# A helical minibinder against a hookworm transthyretin-like protein

The target, a transthyretin-like family protein from Ancylostoma ceylanicum: MEVLVLACFVSGVSPFLGSVQSVAVTGKLNCNGKPAENVKVKLYEREVLLDTLLDKGFSNETGEFYLEGSKQELSVIDPKVNIYHRCNYDGICLKKLSIKIPKNYVTEGETPTKVFEIGDVNLAGEFSGESTDCFN

The starting design, a 67-residue minibinder: QNDDNATAAEKQRALIRLLRYMKRRNRGSDEGSRIRTNAYREYKRMSPAEKQRLYRRVRRFFRSLRQ

Structure prediction before any mutation:
């Protein structure tokens, strides 16, 4: 037991915590063709009880964002990006659009080898599963 | 590793490593996130020669941190 634990620490892998996994995502956001600047974006890893925040930011003046993060986990992480916006929406809260990141974009290690591109997304579109979020 | 023979994927990974380093030093601030976004998008526009020069600079930078 103790020798196995020590050997794992020497190799850089903890037998009790899993391995480091990483993911990166980028995209361009617009509202009916106009760049959607200052849109809040968050990169999460989905878990049974609570999602874990891996990164966050705001879209730039051309509506672009780039997020990356990592987590040590026993199983393959289940990443998604949440986009919180007001395109065609005048309510008190924000609309939340969630986009899952394919698991083949998850890298074993701290540094992603690929970046998932969601493309140019018109936030005025109708998105299945889009919801209202008051606590972003 | 021979810097002149790096693949496109290896060069991009070096950029991503630099962006991760910047994020840790800036504690993931909103301004820092926009800077990293802009850097990634500018990287995508670079010519192969520009990417090669950046790759060498990034490799040199991380080498200097180990000393």
């Amino acid at each position: 037991m103790e020798v196995l634990v020590l050997a794992c620490f020497v190799s850089g892998v903890s037998p009790f915590l899993g391995s480091v996994q990483s993911v990166a995502v980028t995209g361009k956001l617009n509202c009916n063709g106009k760049p959607a600047e200052n849109v809040k974006v968050k990169l999460y890893e989905r878990e049974v009880l609570l999602d874990t925040l891996l990164d966050k930011g705001f879209s730039n003046e051309t509506g672009e964002f780039y997020l990356e993060g990592s987590k040590q986990e026993l199983s393959v992480i289940d990443p998604k990006v949440n986009i919180y916006h007001r395109c065609n929406y005048d309510g008190i809260c924000l609309k939340k659009l969630s986009i899952k990141i394919p698991k083949n974009y998850v890298t074993e290690g701290e540094t992603p080898t690929k970046v998932f591109e969601i493309g140019d997304v018109n936030l005025a579109g109708e998105f299945s599963g889009e919801s209202t979020d008051c606590f972003n | 590793q021979n810097d002149d023979n790096a693949t496109a994927a290896e060069k991009q990974r070096a950029l991503i490593r630099l962006l991760r380093y910047m994020k840790r030093r800036n504690r993931g601030s909103d301004e820092g996130s926009r800077i990293r976004t802009n850097a990634y998008r500018e990287y995508k526009r670079m010519s192969p020669a520009e990417k090669q020069r950046l790759y060498r600079r990034v490799r040199r930078f991380f080498r200097s941190l180990r000393q």

The site comprised strands bearing the target's Thr26, Asp55, Asn60, Glu64, Tyr66 and Glu68, and a loop running from Glu110 to Glu117. The binder's first helix lay against the loop and reached Asp55, Tyr66 and Glu68, while its second lay mainly across the strands. All structures and binding changes described here came from a computer model, and none was observed experimentally.

## Outside the contact surface

The first mutant, L54E, was a poorer predicted binder than the starting design. Neither leucine nor glutamate at this third-helix position held a steady target contact, so the contacts left the loss unexplained.

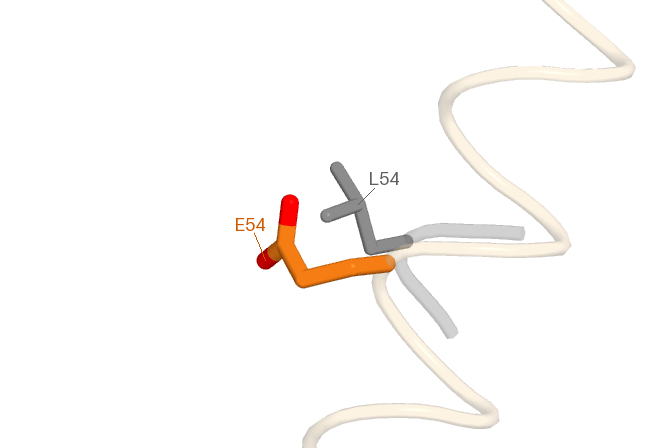
L54E, with no target residue close enough to draw; close-ups show old side chains in gray, new ones in orange and target residues in blue. The close-ups each come from a single predicted structure, whose polar contacts are dashed; the description keeps to bonds found in a majority of the models.

With I35L, predicted binding was essentially unchanged. This second-helix replacement swapped similar hydrophobic side chains, neither steadily touching the target.

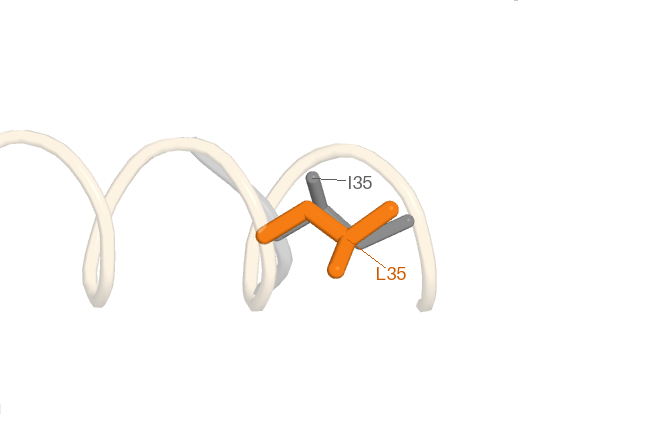
I35L, with no target residue close enough to draw.

## The strands and the neighboring loop

T37P with K44F was predicted to impair binding severely. In the second helix, Thr37 had packed against the target's Glu64, Phe65 and Tyr66 and hydrogen-bonded to the Tyr66 backbone, while Lys44 had formed a salt bridge with the target's Glu117. The mutant could not be placed with confidence. Proline disrupts helices and lacks a hydroxyl, and phenylalanine has no charge, so either might have been responsible.

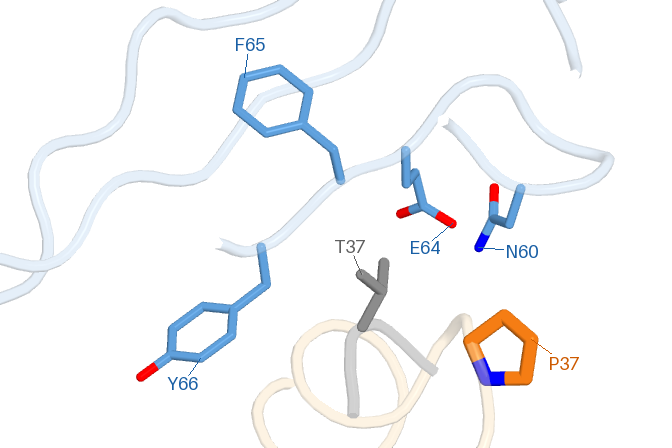
T37P, overlaid on the earlier pose, with target Asn60, Glu64, Phe65 and Tyr66.

The mutant combining R13A, I16L, R20S and R41E came out ahead in the prediction and became the working design. In the first helix, Ala13 gave up arginine's contacts with the target's Thr111 and Thr113. Leu16 left Thr111, kept Pro112 and Val115, and added Tyr66, Thr113 and Lys114. Ser20 still touched Thr111, but lost arginine's contacts with Glu110 and exchanged its salt bridge to Glu68 for a hydrogen bond.

In the second helix, Glu41 hydrogen-bonded to the target's Thr26 but put a negative charge beside Glu64, formerly arginine's salt-bridge partner. Elsewhere, the binder's Arg17 reached Thr111, and its Lys23 lost a salt bridge to Glu68 while gaining a hydrogen bond to the target's Leu54 backbone. Leucine's fit between strand and loop may have helped, but no replacement could be credited alone.

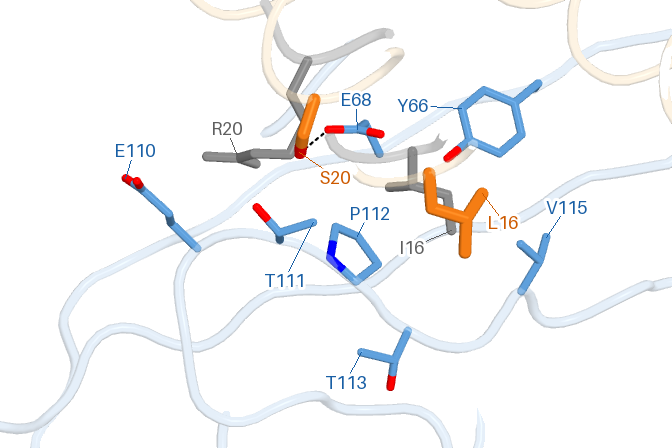
I16L and R20S with target Tyr66, Glu68 and loop residues including Thr111, Pro112 and Val115.

E42K made no appreciable difference to predicted binding. It reversed a charge on the second helix, but neither side chain steadily engaged the target.

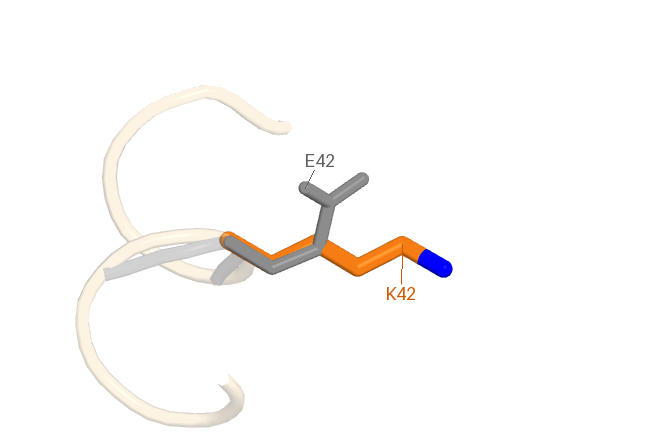
E42K, with no target residue close enough to draw.

Predicted binding was reduced by N38S. The binder's Asn38 had hydrogen-bonded to the target's Asn60, whereas serine, probably too short to reach, made no lasting contact.

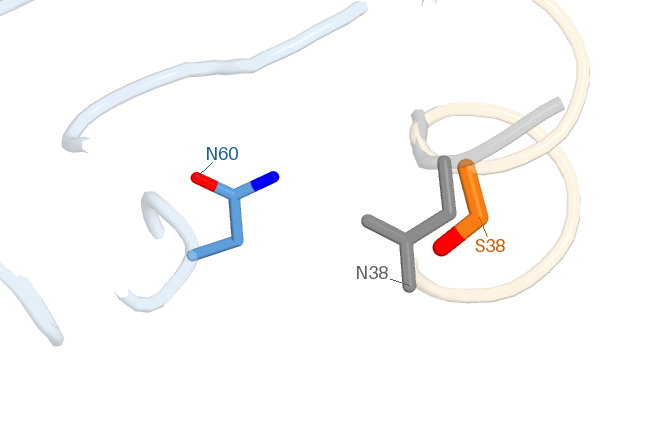
N38S with target Asn60.

Together, L19E, N38E, Y40R and E41Q gave a much poorer predicted binder, with no reliable pose. The binder's Leu19 and Tyr40 had both packed on the target's Tyr66, with Tyr40 also touching Thr26 and Val115 and hydrogen-bonding to Glu117. Positions 38 and 41 had supplied hydrogen bonds to Asn60 and Thr26. Introducing charges into the hydrophobic packing was a plausible cause, though the effects were not separated.

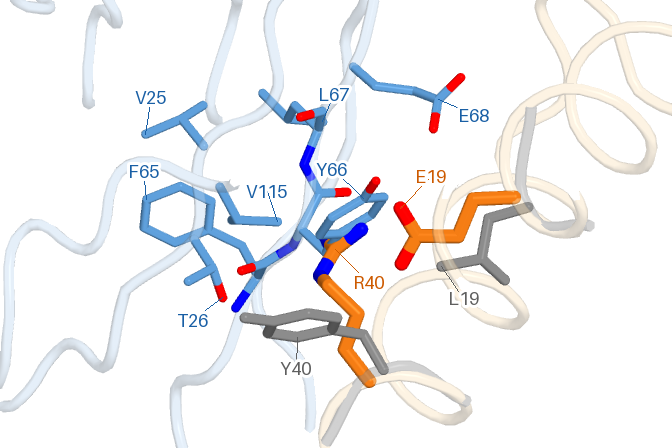
Y40R and L19E, overlaid on the earlier pose, with target residues including Thr26, Tyr66, Glu68 and Val115.

## Around the target's Glu64 and Glu117

R25L with E41Q was predicted to improve binding, and both replacements entered the working design. First-helix position 25 had no steady target contact before or after. Gln41 kept the hydrogen bond to the target's Thr26 and the packing on Glu64 while shedding the negative charge. Relief of repulsion was a likely explanation, although Leu25 may also have contributed.

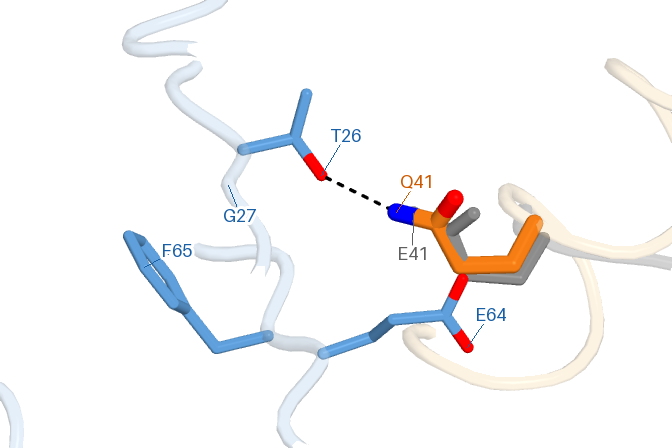
E41Q with target Thr26, Gly27, Glu64 and Phe65.

K44R left predicted binding about the same, and lysine was retained. Both side chains formed the salt bridge to the target's Glu117, suggesting that either positive group served.

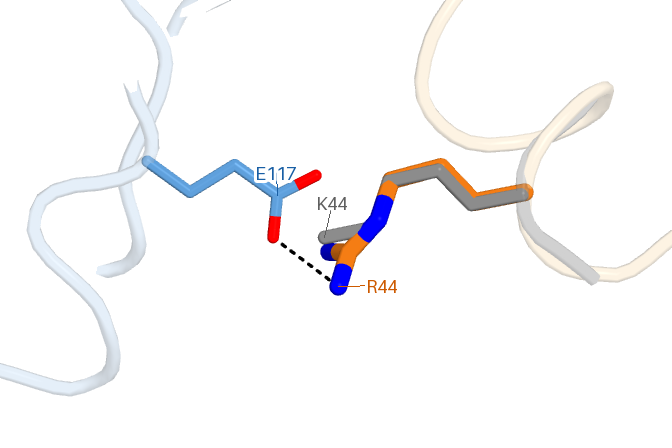
K44R with target Glu117.

Q41A was a better predicted binder and became the working design. Alanine lost the hydrogen bond to the target's Thr26 but still packed on Glu64. The binder's Thr37 traded packing on Glu64 for Asn60, and its Asp30 stopped packing on Phe58. The hydrogen bond was apparently dispensable, and a small, helix-favoring residue may have let the helix settle more comfortably.

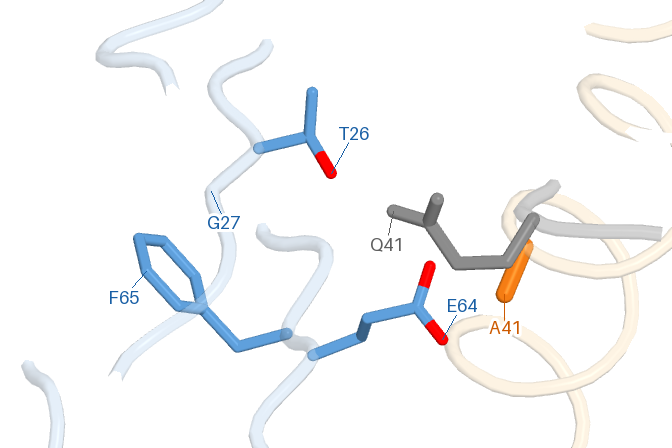
Q41A with target Thr26, Gly27, Glu64 and Phe65.

## The edge near Asn60 and the loop contact

R34D came out far behind in the prediction. Second-helix Arg34 had no steady target contact in the working design, and aspartate only grazed the target's Phe58. The binder's Lys23 lost its hydrogen bond to the Glu68 backbone, while Ser20 gained one to the Glu110 backbone. These changes hardly explained so large a loss, though arginine's charge may have suited this acidic surface at a distance.

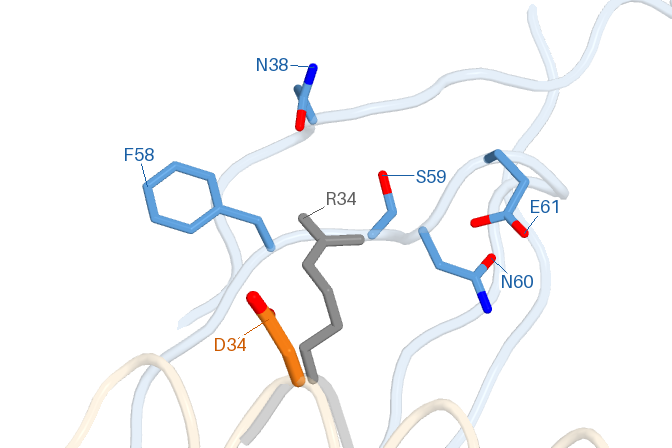
R34D with target Asn38, Phe58, Ser59, Asn60 and Glu61.

L16I with A41R, restoring two starting residues, sharply reduced predicted binding. Ile16 kept the target's Pro112, Lys114 and Val115 but lost Tyr66 and Thr113. Arg41 still packed on Glu64 and added a salt bridge to Glu61 and a hydrogen bond to Thr62. However, the binder's Arg45 lost its salt bridge to Glu64, and Ser20 left Thr111. Isoleucine's branching near the backbone or arginine's bulk could each have spoiled the fit.

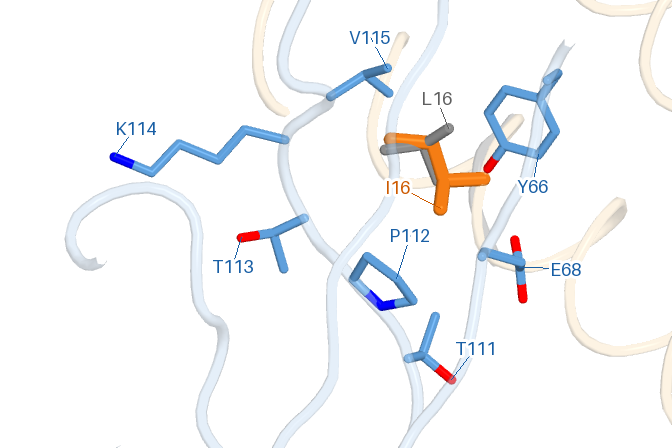
L16I with target Tyr66, Glu68 and loop residues Thr111 to Val115.

R34Q was also a far poorer predicted binder. Unlike arginine, glutamine packed on the target's Asn60, but the pose shifted. The binder's Leu16 lost Pro112, Ser20 lost Thr111, and Lys23 lost its hydrogen bond to the Leu54 backbone. Since a neutral residue also fared badly, repulsion of aspartate could not be the whole story. Arginine's positive charge or length probably mattered.

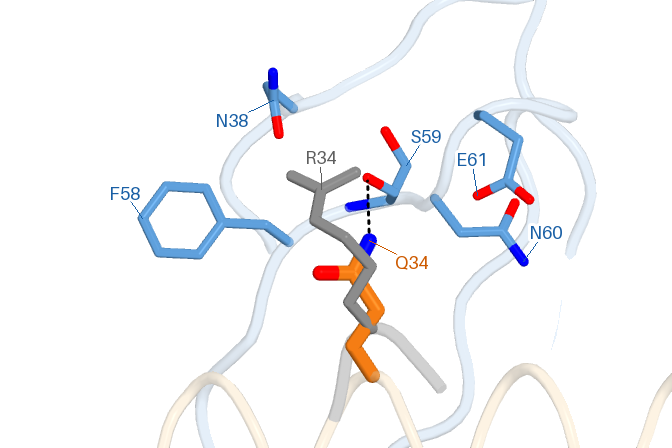
R34Q with target Asn38, Phe58, Ser59, Asn60 and Glu61.

## Around the target's Tyr66

A13V with R36K came out behind in the prediction. Ala13 and second-helix Arg36 had only brushed the target's Thr113 and Tyr66, respectively, and their replacements packed against those same residues. Meanwhile, the binder's Ser20 lost its hydrogen bond to Glu68. Either new contact might have disturbed the first helix.

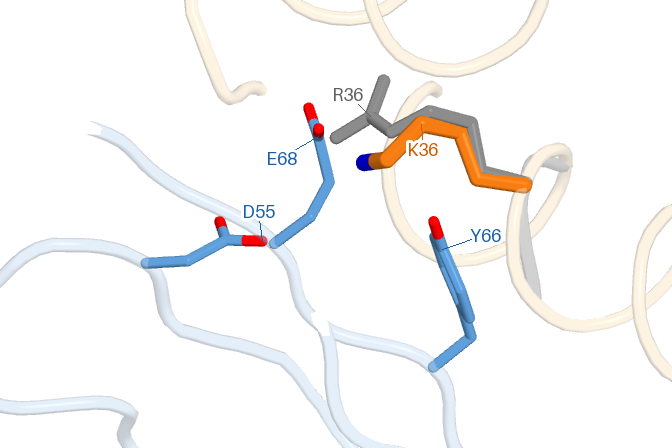
R36K with target Asp55, Tyr66 and Glu68.

R36I was predicted to impair binding. Isoleucine packed on the target's Tyr66, but the binder's Arg17 left Thr111, and Lys23 lost its hydrogen bonds to the Leu54 and Glu68 backbones. As in the preceding mutant, closer packing here seemed to come at the expense of first-helix contacts.

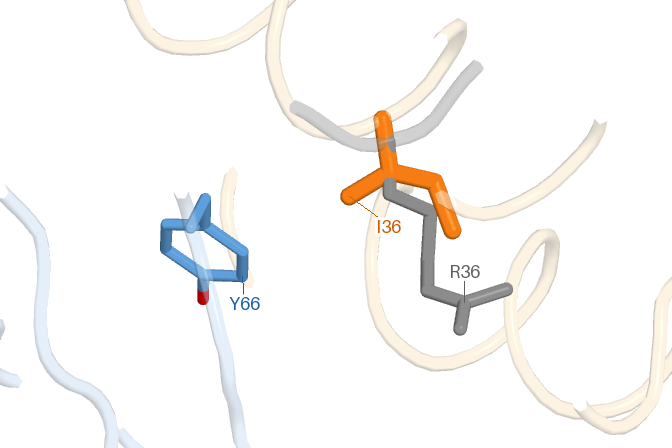
R36I with target Tyr66.

With Y40K, predicted binding was greatly reduced, and the model found no dependable pose. Tyr40 had packed against the target's Thr26, Tyr66 and Val115 and hydrogen-bonded to Glu117. A flexible, charged chain presumably could not substitute for the broad ring, consistent with the earlier mutant containing Y40R.

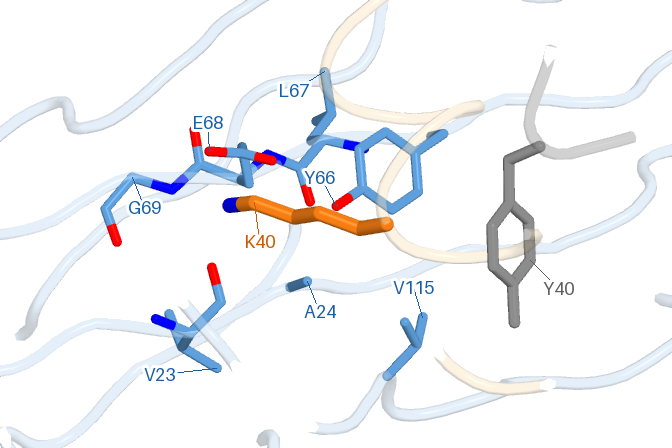
Y40K, overlaid on the earlier pose, with target residues including Ala24, Tyr66, Glu68 and Val115.

## The interface as a whole

The best design was the working design reached with Q41A, carrying R13A, I16L, R20S, R25L and R41A relative to the start. It was a far better predicted binder than the starting design, with a confidently modelled interface.

Its sequence: QNDDNATAAEKQAALLRLLSYMKRLNRGSDEGSRIRTNAYAEYKRMSPAEKQRLYRRVRRFFRSLRQ

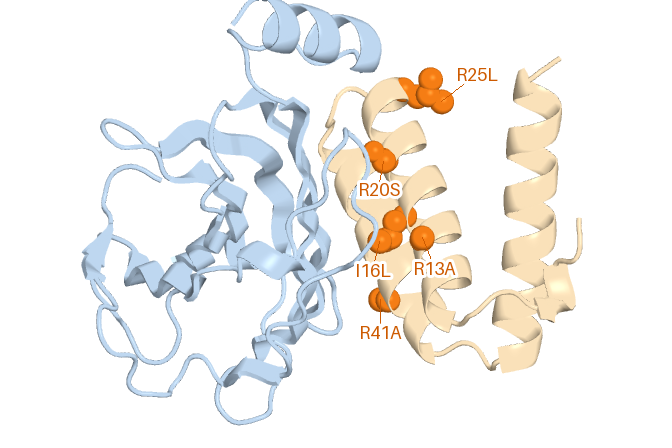
The final complex, with the target in pale blue, the binder in pale orange and side chains that differ from the start as orange spheres.

The predictions favored hydrophobic packing around the target's Tyr66 and Val115, supplied by the binder's Leu16, Leu19 and Tyr40, with the clearest evidence for Tyr40. Around that center, the favored design used polar side chains: Ser20 for the target's Glu68, Thr37 for the Tyr66 backbone and Asn38 for Asn60. Positive residues met the acidic rim, with Lys23 at Asp55, Arg45 at Glu64, and lysine or arginine at position 44 facing Glu117. Alanine was preferred at position 41, and arginine at 34 and 36 despite little direct contact.

The predictions disfavored a charged chain in place of Tyr40, serine in place of Asn38, and aspartate or glutamine in place of Arg34. Evidence from combined replacements also cautioned against proline at 37 and a charge at 19. Added contacts were not favored when existing ones along the first helix were lost in exchange.